# Editing a minibinder against a carrier domain-containing protein

Target, a carrier domain-containing protein from Pseudomonadota (possibly one domain of it): MGAADFDQTEDVVRAVLVEVLALDADRAAGFTADTGLFGSLPELDSMAVAGLLTALEDRLDIIIDDDEVDGEMLESFGALVAFVERKLAAK

Starting minibinder, 71 residues: PSKEELVERVEELKEEVMRQGLRPTRAALAYQALVDAGPGISDERLEEIIDFLEELRERNARRAAREAAAQ

The target site has an uncharged helical patch, made of S46, M47, V49, A50, G51, L53 and T54. Beside it lie the acidic residues D45, E57, D58, D65 and D66, and the loop isoleucines I63 and I64. The starting binder meets this surface mainly with helices 2 and 3.

Every structure and binding effect described here is computed, not measured. Each round edits the reference, the best design so far, beginning with the starting binder.

## Round 1: P24R/T25Y/E48F

Q: True or false: P24R/T25Y/E48F is predicted to cost the binder some of its binding.

A: False; predicted binding is retained. In helix 2, R24 makes a backbone hydrogen bond to target D66, which proline only grazes. Y25 keeps its backbone bond to D66 and trades threonine's other hydrogen bond for packing against target L53 and V69. In helix 3, F48 settles against target M47, while binder I49 loses that contact. Gains and losses may cancel, and the edits are not kept.

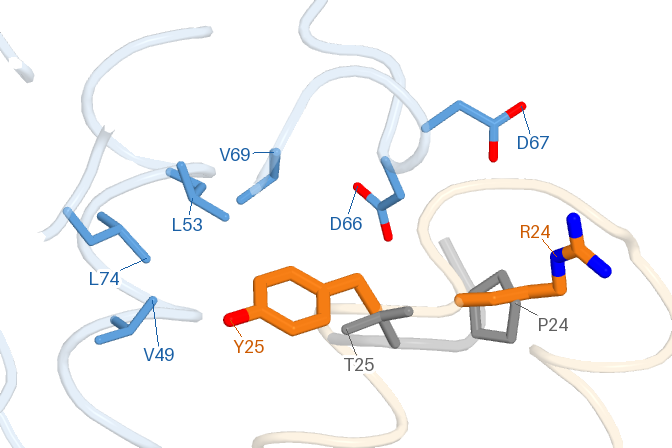
T25Y and P24R near target L53, D66 and V69, with old side chains in gray, new ones in orange and target residues in blue. Here and below, any dashes link polar atoms that lie close in one sampled model; only those that persist from model to model count as bonds in the text.

## Round 2: P24N

Q: Is it true that P24N would leave predicted binding unaffected?

A: Yes, essentially. Asparagine adds a backbone hydrogen bond to target D66, but binder R26 loses its salt bridge to the same aspartate, which may offset it. The reference stands.

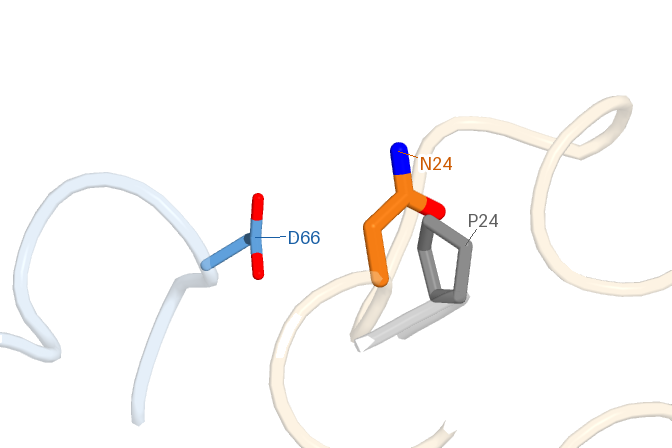
P24N beside target D66.

## Round 3: T25V

Q: Compared with the reference, does T25V improve predicted binding?

A: Yes, it improves in the model. Valine replaces threonine's hydroxyl with a methyl group, giving up a hydrogen bond to target D66 while keeping the backbone bond and the packing. A nonpolar group may suit a spot so near target V69. Binder R26 also gains a hydrogen bond to target T54. T25V is carried forward.

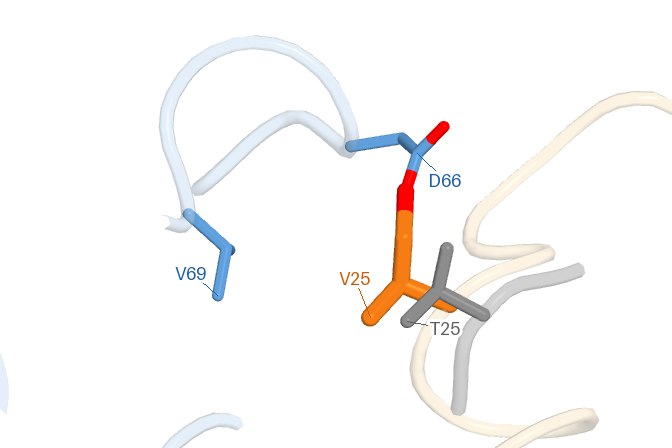
T25V beside target D66 and V69.

## Round 4: A33N

Q: Relative to the reference, would A33N be expected to raise or lower binding?

A: Lower it, most likely. In helix 2, alanine only brushes target S46 and M47. Asparagine rests against M47, hydrogen-bonds to target D45 and makes a backbone bond to S46. These added contacts do not explain the loss, though stripping water from an amide may cost more than they repay. A33 stays.

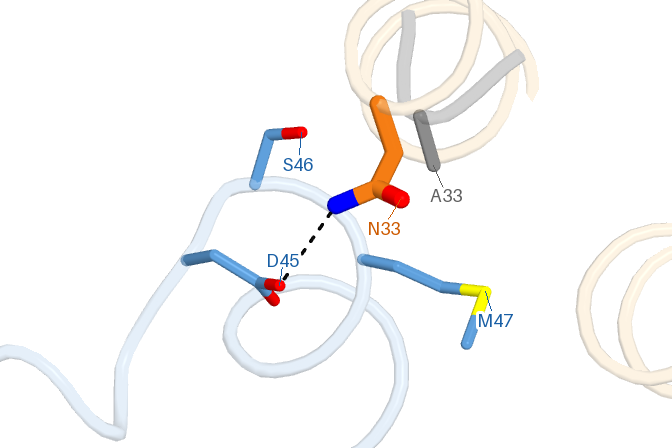
A33N beside target D45, S46 and M47.

## Round 5: R26Y

Q: In which direction does R26Y push predicted binding?

A: Nowhere; it stays put. In helix 2, tyrosine gives up arginine's contacts with target A50 and T54 and replaces the salt bridge to target E57 with packing and a hydrogen bond. It still lies against target L53 and bonds to the backbone of I64, which may be why it serves about as well. The reference keeps R26.

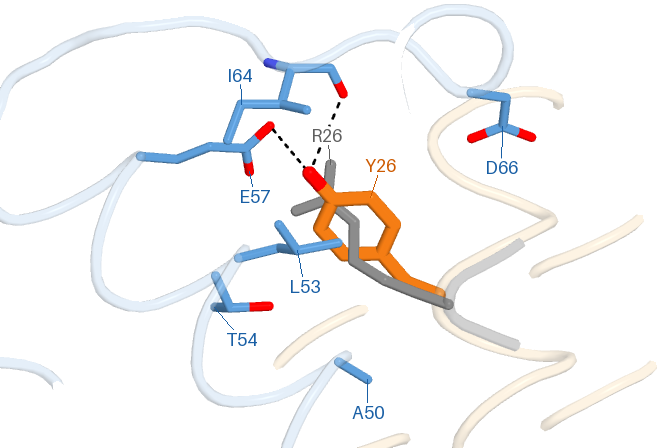
R26Y among target L53, T54, E57 and I64.

## Round 6: L22Y/V25T/R45F

Q: True or false: L22Y/V25T/R45F is expected to weaken binding.

A: True; predicted binding falls. In the reference, loop residue L22 has no stable target contact, V25 sits against target D66, and R45 in helix 3 pairs with target D45 and touches M47. The edited binder cannot be placed reliably, so its contacts offer no explanation. V25T undoes the edit of round 3 and is a plausible contributor, but it is not isolated here. All three edits are dropped.

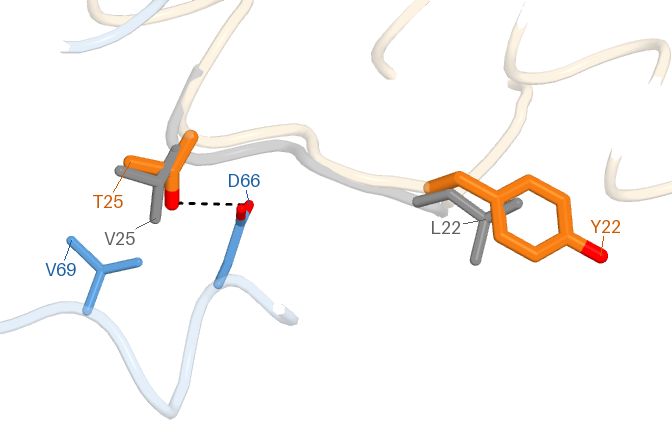
V25T and L22Y, with target D66 and V69.

## Round 7: P24K

Q: Is it true that P24K would make no difference to predicted binding?

A: No, it is predicted to rise greatly. Proline's packing against target D66 gives way to a backbone hydrogen bond. Arginine and asparagine make that bond too without an overall gain, so it cannot alone explain the result. A flexible positive side chain near the target's acids may help, as may having valine at binder position 25, which those earlier variants lack. P24K joins T25V in the reference.

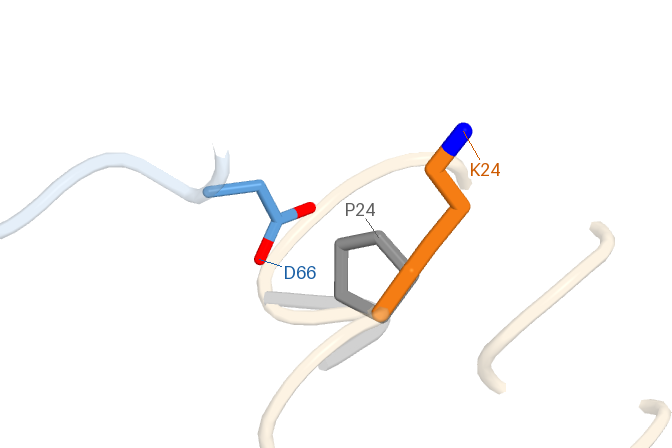
P24K beside target D66.

## Round 8: F52Q

Q: Set against the reference, is the F52Q version predicted to bind better?

A: No, predicted binding declines sharply. From helix 3, the phenyl ring covers target M47, A50 and G51. Glutamine offers only a hydrogen bond to the M47 backbone, and binder R26 loses its bond to target T54. The small alanine and glycine probably leave a shallow nonpolar surface that suits a flat ring. F52 stays.

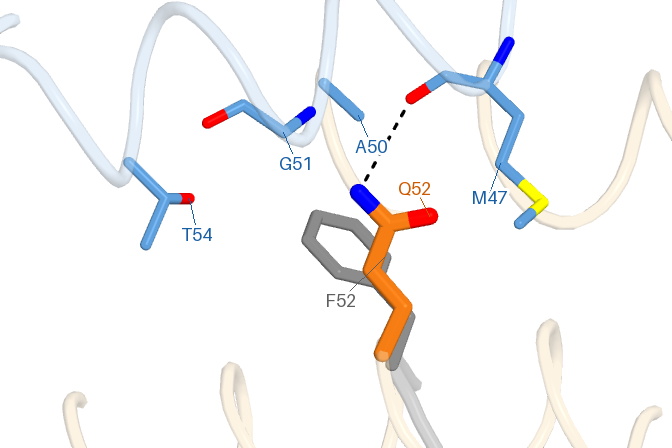
F52Q facing target M47, A50, G51 and T54.

## Round 9: E11R

Q: Would E11R be expected to raise or lower binding?

A: Neither; it would likely leave binding unchanged. This helix 1 position makes no lasting target contact with either side chain, so the charge reversal is probably too remote to matter. The edit is not kept.

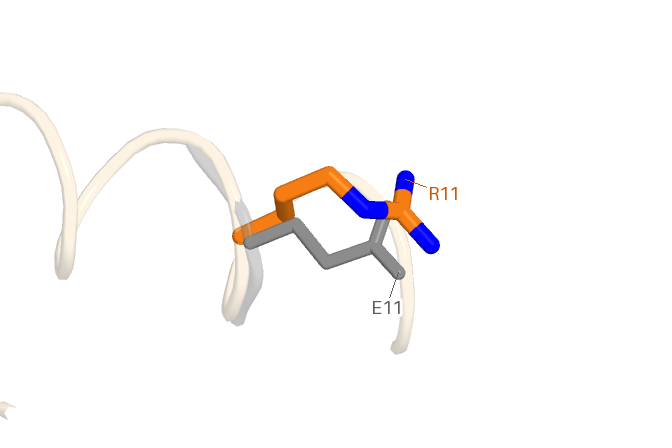
E11R, with no target residue close enough to be drawn.

## Round 10: F52H

Q: Which way does F52H move predicted binding?

A: Downward. Histidine keeps the packing against target M47 and A50 but loses G51. The drop is smaller than with glutamine, suggesting that a ring preserves part of the fit, while the larger, less polar phenyl ring suits the patch better. The reference is unchanged.

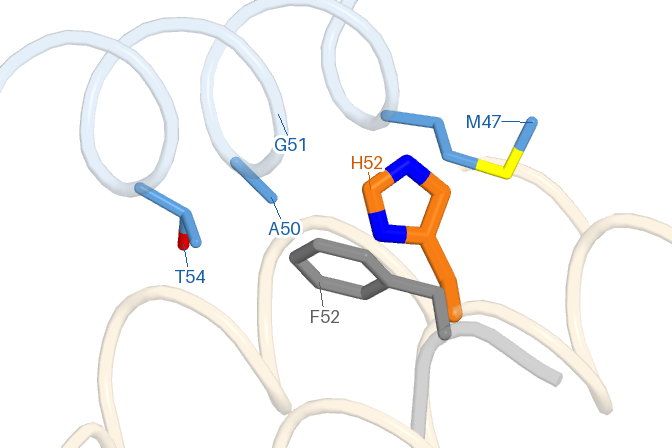
F52H facing target M47, A50, G51 and T54.

## Round 11: L29I

Q: True or false: L29I would cost the binder some predicted binding.

A: True, and the predicted loss is large. Leucine in helix 2 nestles against target S46, V49 and A50, with a backbone hydrogen bond to S46. Isoleucine touches only S46 and M47 and lacks that bond. Binder Q32 and A33 also lose contacts with S46, binder V25 leaves target V69, and binder E55 nears the like-charged target D58. Branching closer to the backbone seems to unsettle the whole interface, despite new polar contacts from binder R26 and R59. L29 stays.

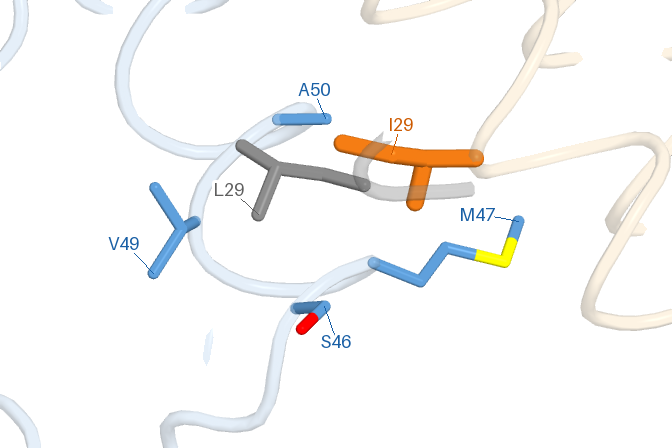
L29I among target S46, M47, V49 and A50.

## Round 12: E8R

Q: Is it true that E8R would leave modelled binding unaffected?

A: Yes, essentially unaffected. Neither side chain engages the target steadily from this helix 1 position. As in round 9, positive charge away from the interface seems to offer little, and the edit is set aside.

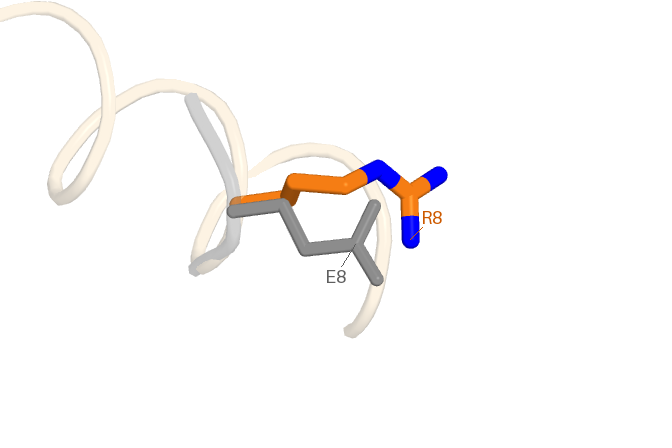
E8R, with no target residue near enough to show.

## Round 13: L22Y/R23N/R26K

Q: Does L22Y/R23N/R26K improve on the reference's predicted binding?

A: Yes, predicted binding improves. In the binder's loop, position 22 only skims target D66 before and after, and N23 gives up arginine's salt bridge to target E57. K26 keeps its own bridge to E57 and lies along target L53 and T54, but lacks arginine's A50 contact and hydrogen bonds to T54 and I64. Binder F52 and R59 also lose some packing. Mostly losses, these changes do not explain the gain, and no single edit can be credited. All three are carried forward.

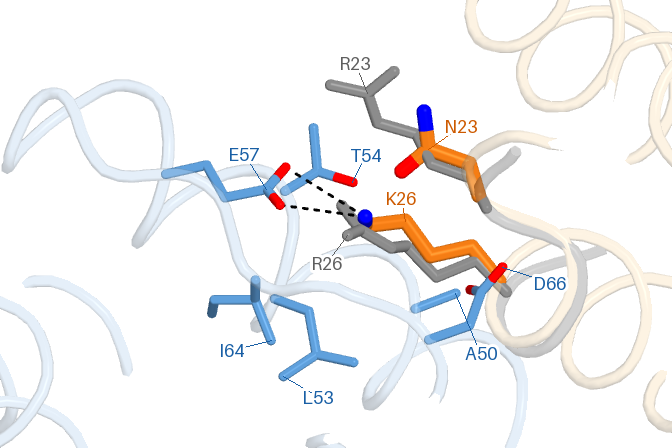
R26K and R23N near target L53, T54, E57 and D66.

## Round 14: Q32T

Q: Relative to the reference, is Q32T expected to raise or lower binding?

A: Neither, most likely. Glutamine and threonine both lean on target S46 from helix 2, so the shorter side chain appears sufficient. The reference keeps Q32.

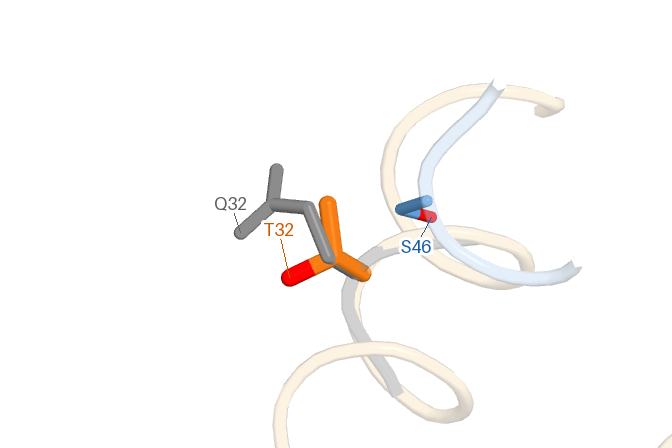
Q32T beside target S46.

## Round 15: R63W

Q: In which direction does R63W push computed binding?

A: Downward. Arginine in helix 3 forms a salt bridge with target D65, whereas tryptophan rests against target I63. At this target loop, the charge pair seems worth more than the added nonpolar contact. R63 stays.

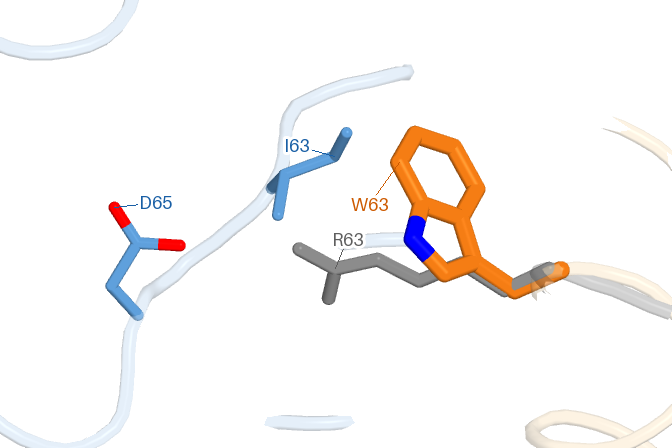
R63W beside target I63 and D65.

## Round 16: K24I/Q32E/F52Q

Q: True or false: K24I/Q32E/F52Q is predicted to reduce binding.

A: True; the predicted drop is steep. I24 keeps the backbone bond to target D66, and E32 still touches target S46. Q52 again exchanges ring packing for a bond to the backbone of target M47, and binder L29 loses target A50. Round 8 makes F52Q the likeliest cause, though the other edits make the binder more negative near an acidic site and may contribute. None is kept.

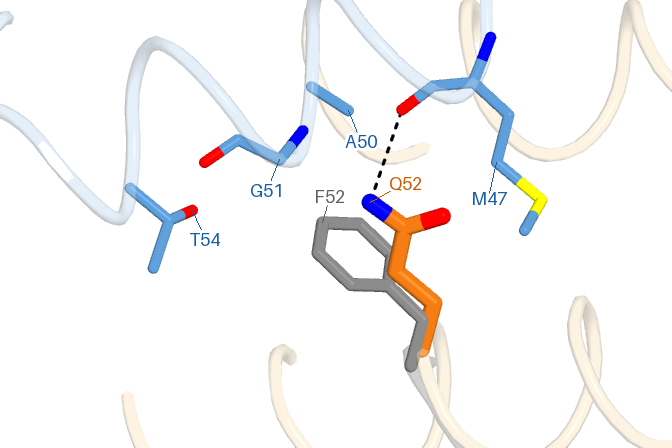
F52Q near target M47, A50, G51 and T54.

## Round 17: R45F

Q: Is it true that R45F would leave predicted binding as it is?

A: Yes, essentially. Phenylalanine loses the salt bridge to target D45 but maintains the packing against target M47. Either the bridge adds little or the ring makes up for it. The reference keeps R45.

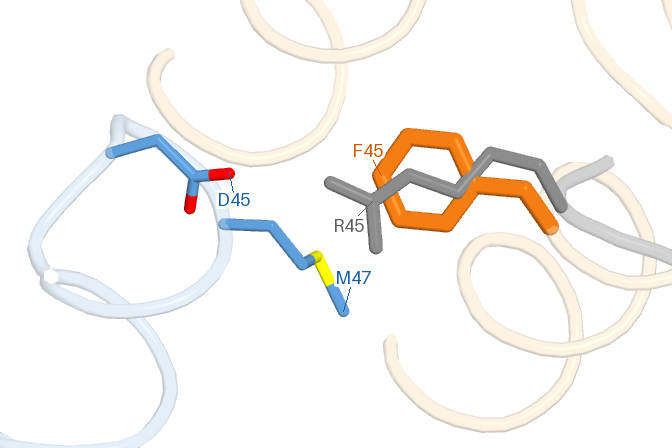
R45F beside target D45 and M47.

## Round 18: A33Y

Q: Compared with the reference, does the A33Y version have better predicted binding?

A: No, it is on a par. Tyrosine keeps the backbone bond to target S46 and the packing against M47 that alanine makes in this reference, and adds contact with target D45. Binder R45 loses both D45 and M47, so one residue may simply take over from another. The edit is not kept.

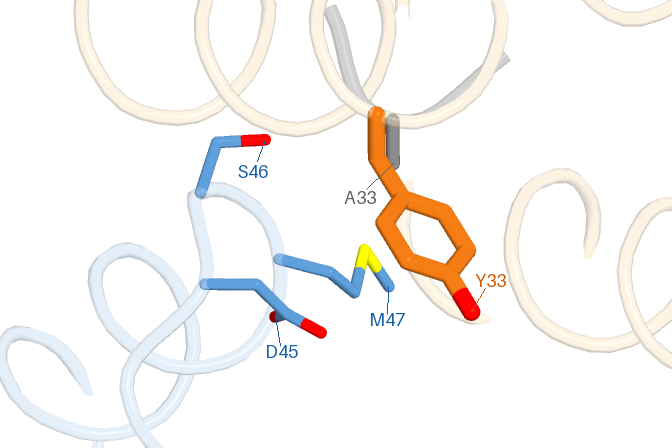
A33Y beside target D45, S46 and M47.

## The resulting design: L22Y/R23N/P24K/T25V/R26K

The best design overall comes from round 13. It is predicted to bind far better than the starting binder, and its interface is modelled with confidence.

Final sequence: PSKEELVERVEELKEEVMRQGYNKVKAALAYQALVDAGPGISDERLEEIIDFLEELRERNARRAAREAAAQ

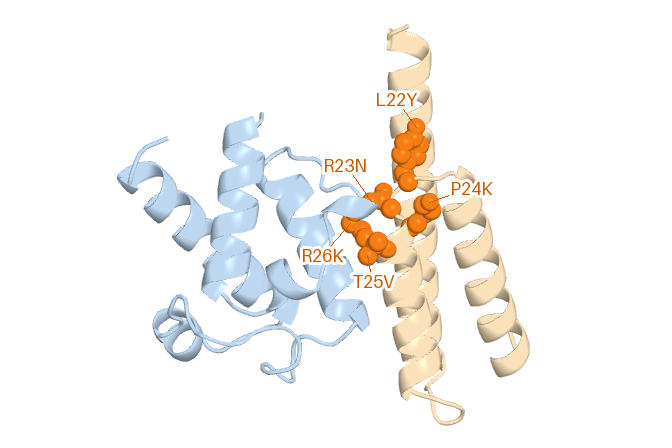
The final complex, with the target in pale blue, the binder in pale orange and the side chains that differ from the start as orange spheres.

## What this target wants from a binder

The predictions favor well-fitted nonpolar side chains over the target's uncharged patch: leucine at binder position 29 against target S46, V49 and A50, and phenylalanine at 52 against target M47 and A50. They disfavor isoleucine at 29 and polar replacements at 52, glutamine especially.

Near target D66, they favor lysine at binder position 24 and valine at 25, both making backbone hydrogen bonds to it. Binder K26, R59 and R63 pair with target E57, D58 and D65, respectively. Arginine is preferred to tryptophan at 63, while K26 is favored only as tested, together with Y22 and N23, and position 59 is untested.

Binder positions 32 and 45 are more forgiving, accepting threonine and phenylalanine, respectively. Position 33 takes alanine or tyrosine but fares worse with asparagine. The predictions give no reward for adding positive charge at the remote positions 8 and 11, and they argue against trading central packing for a hydrogen bond.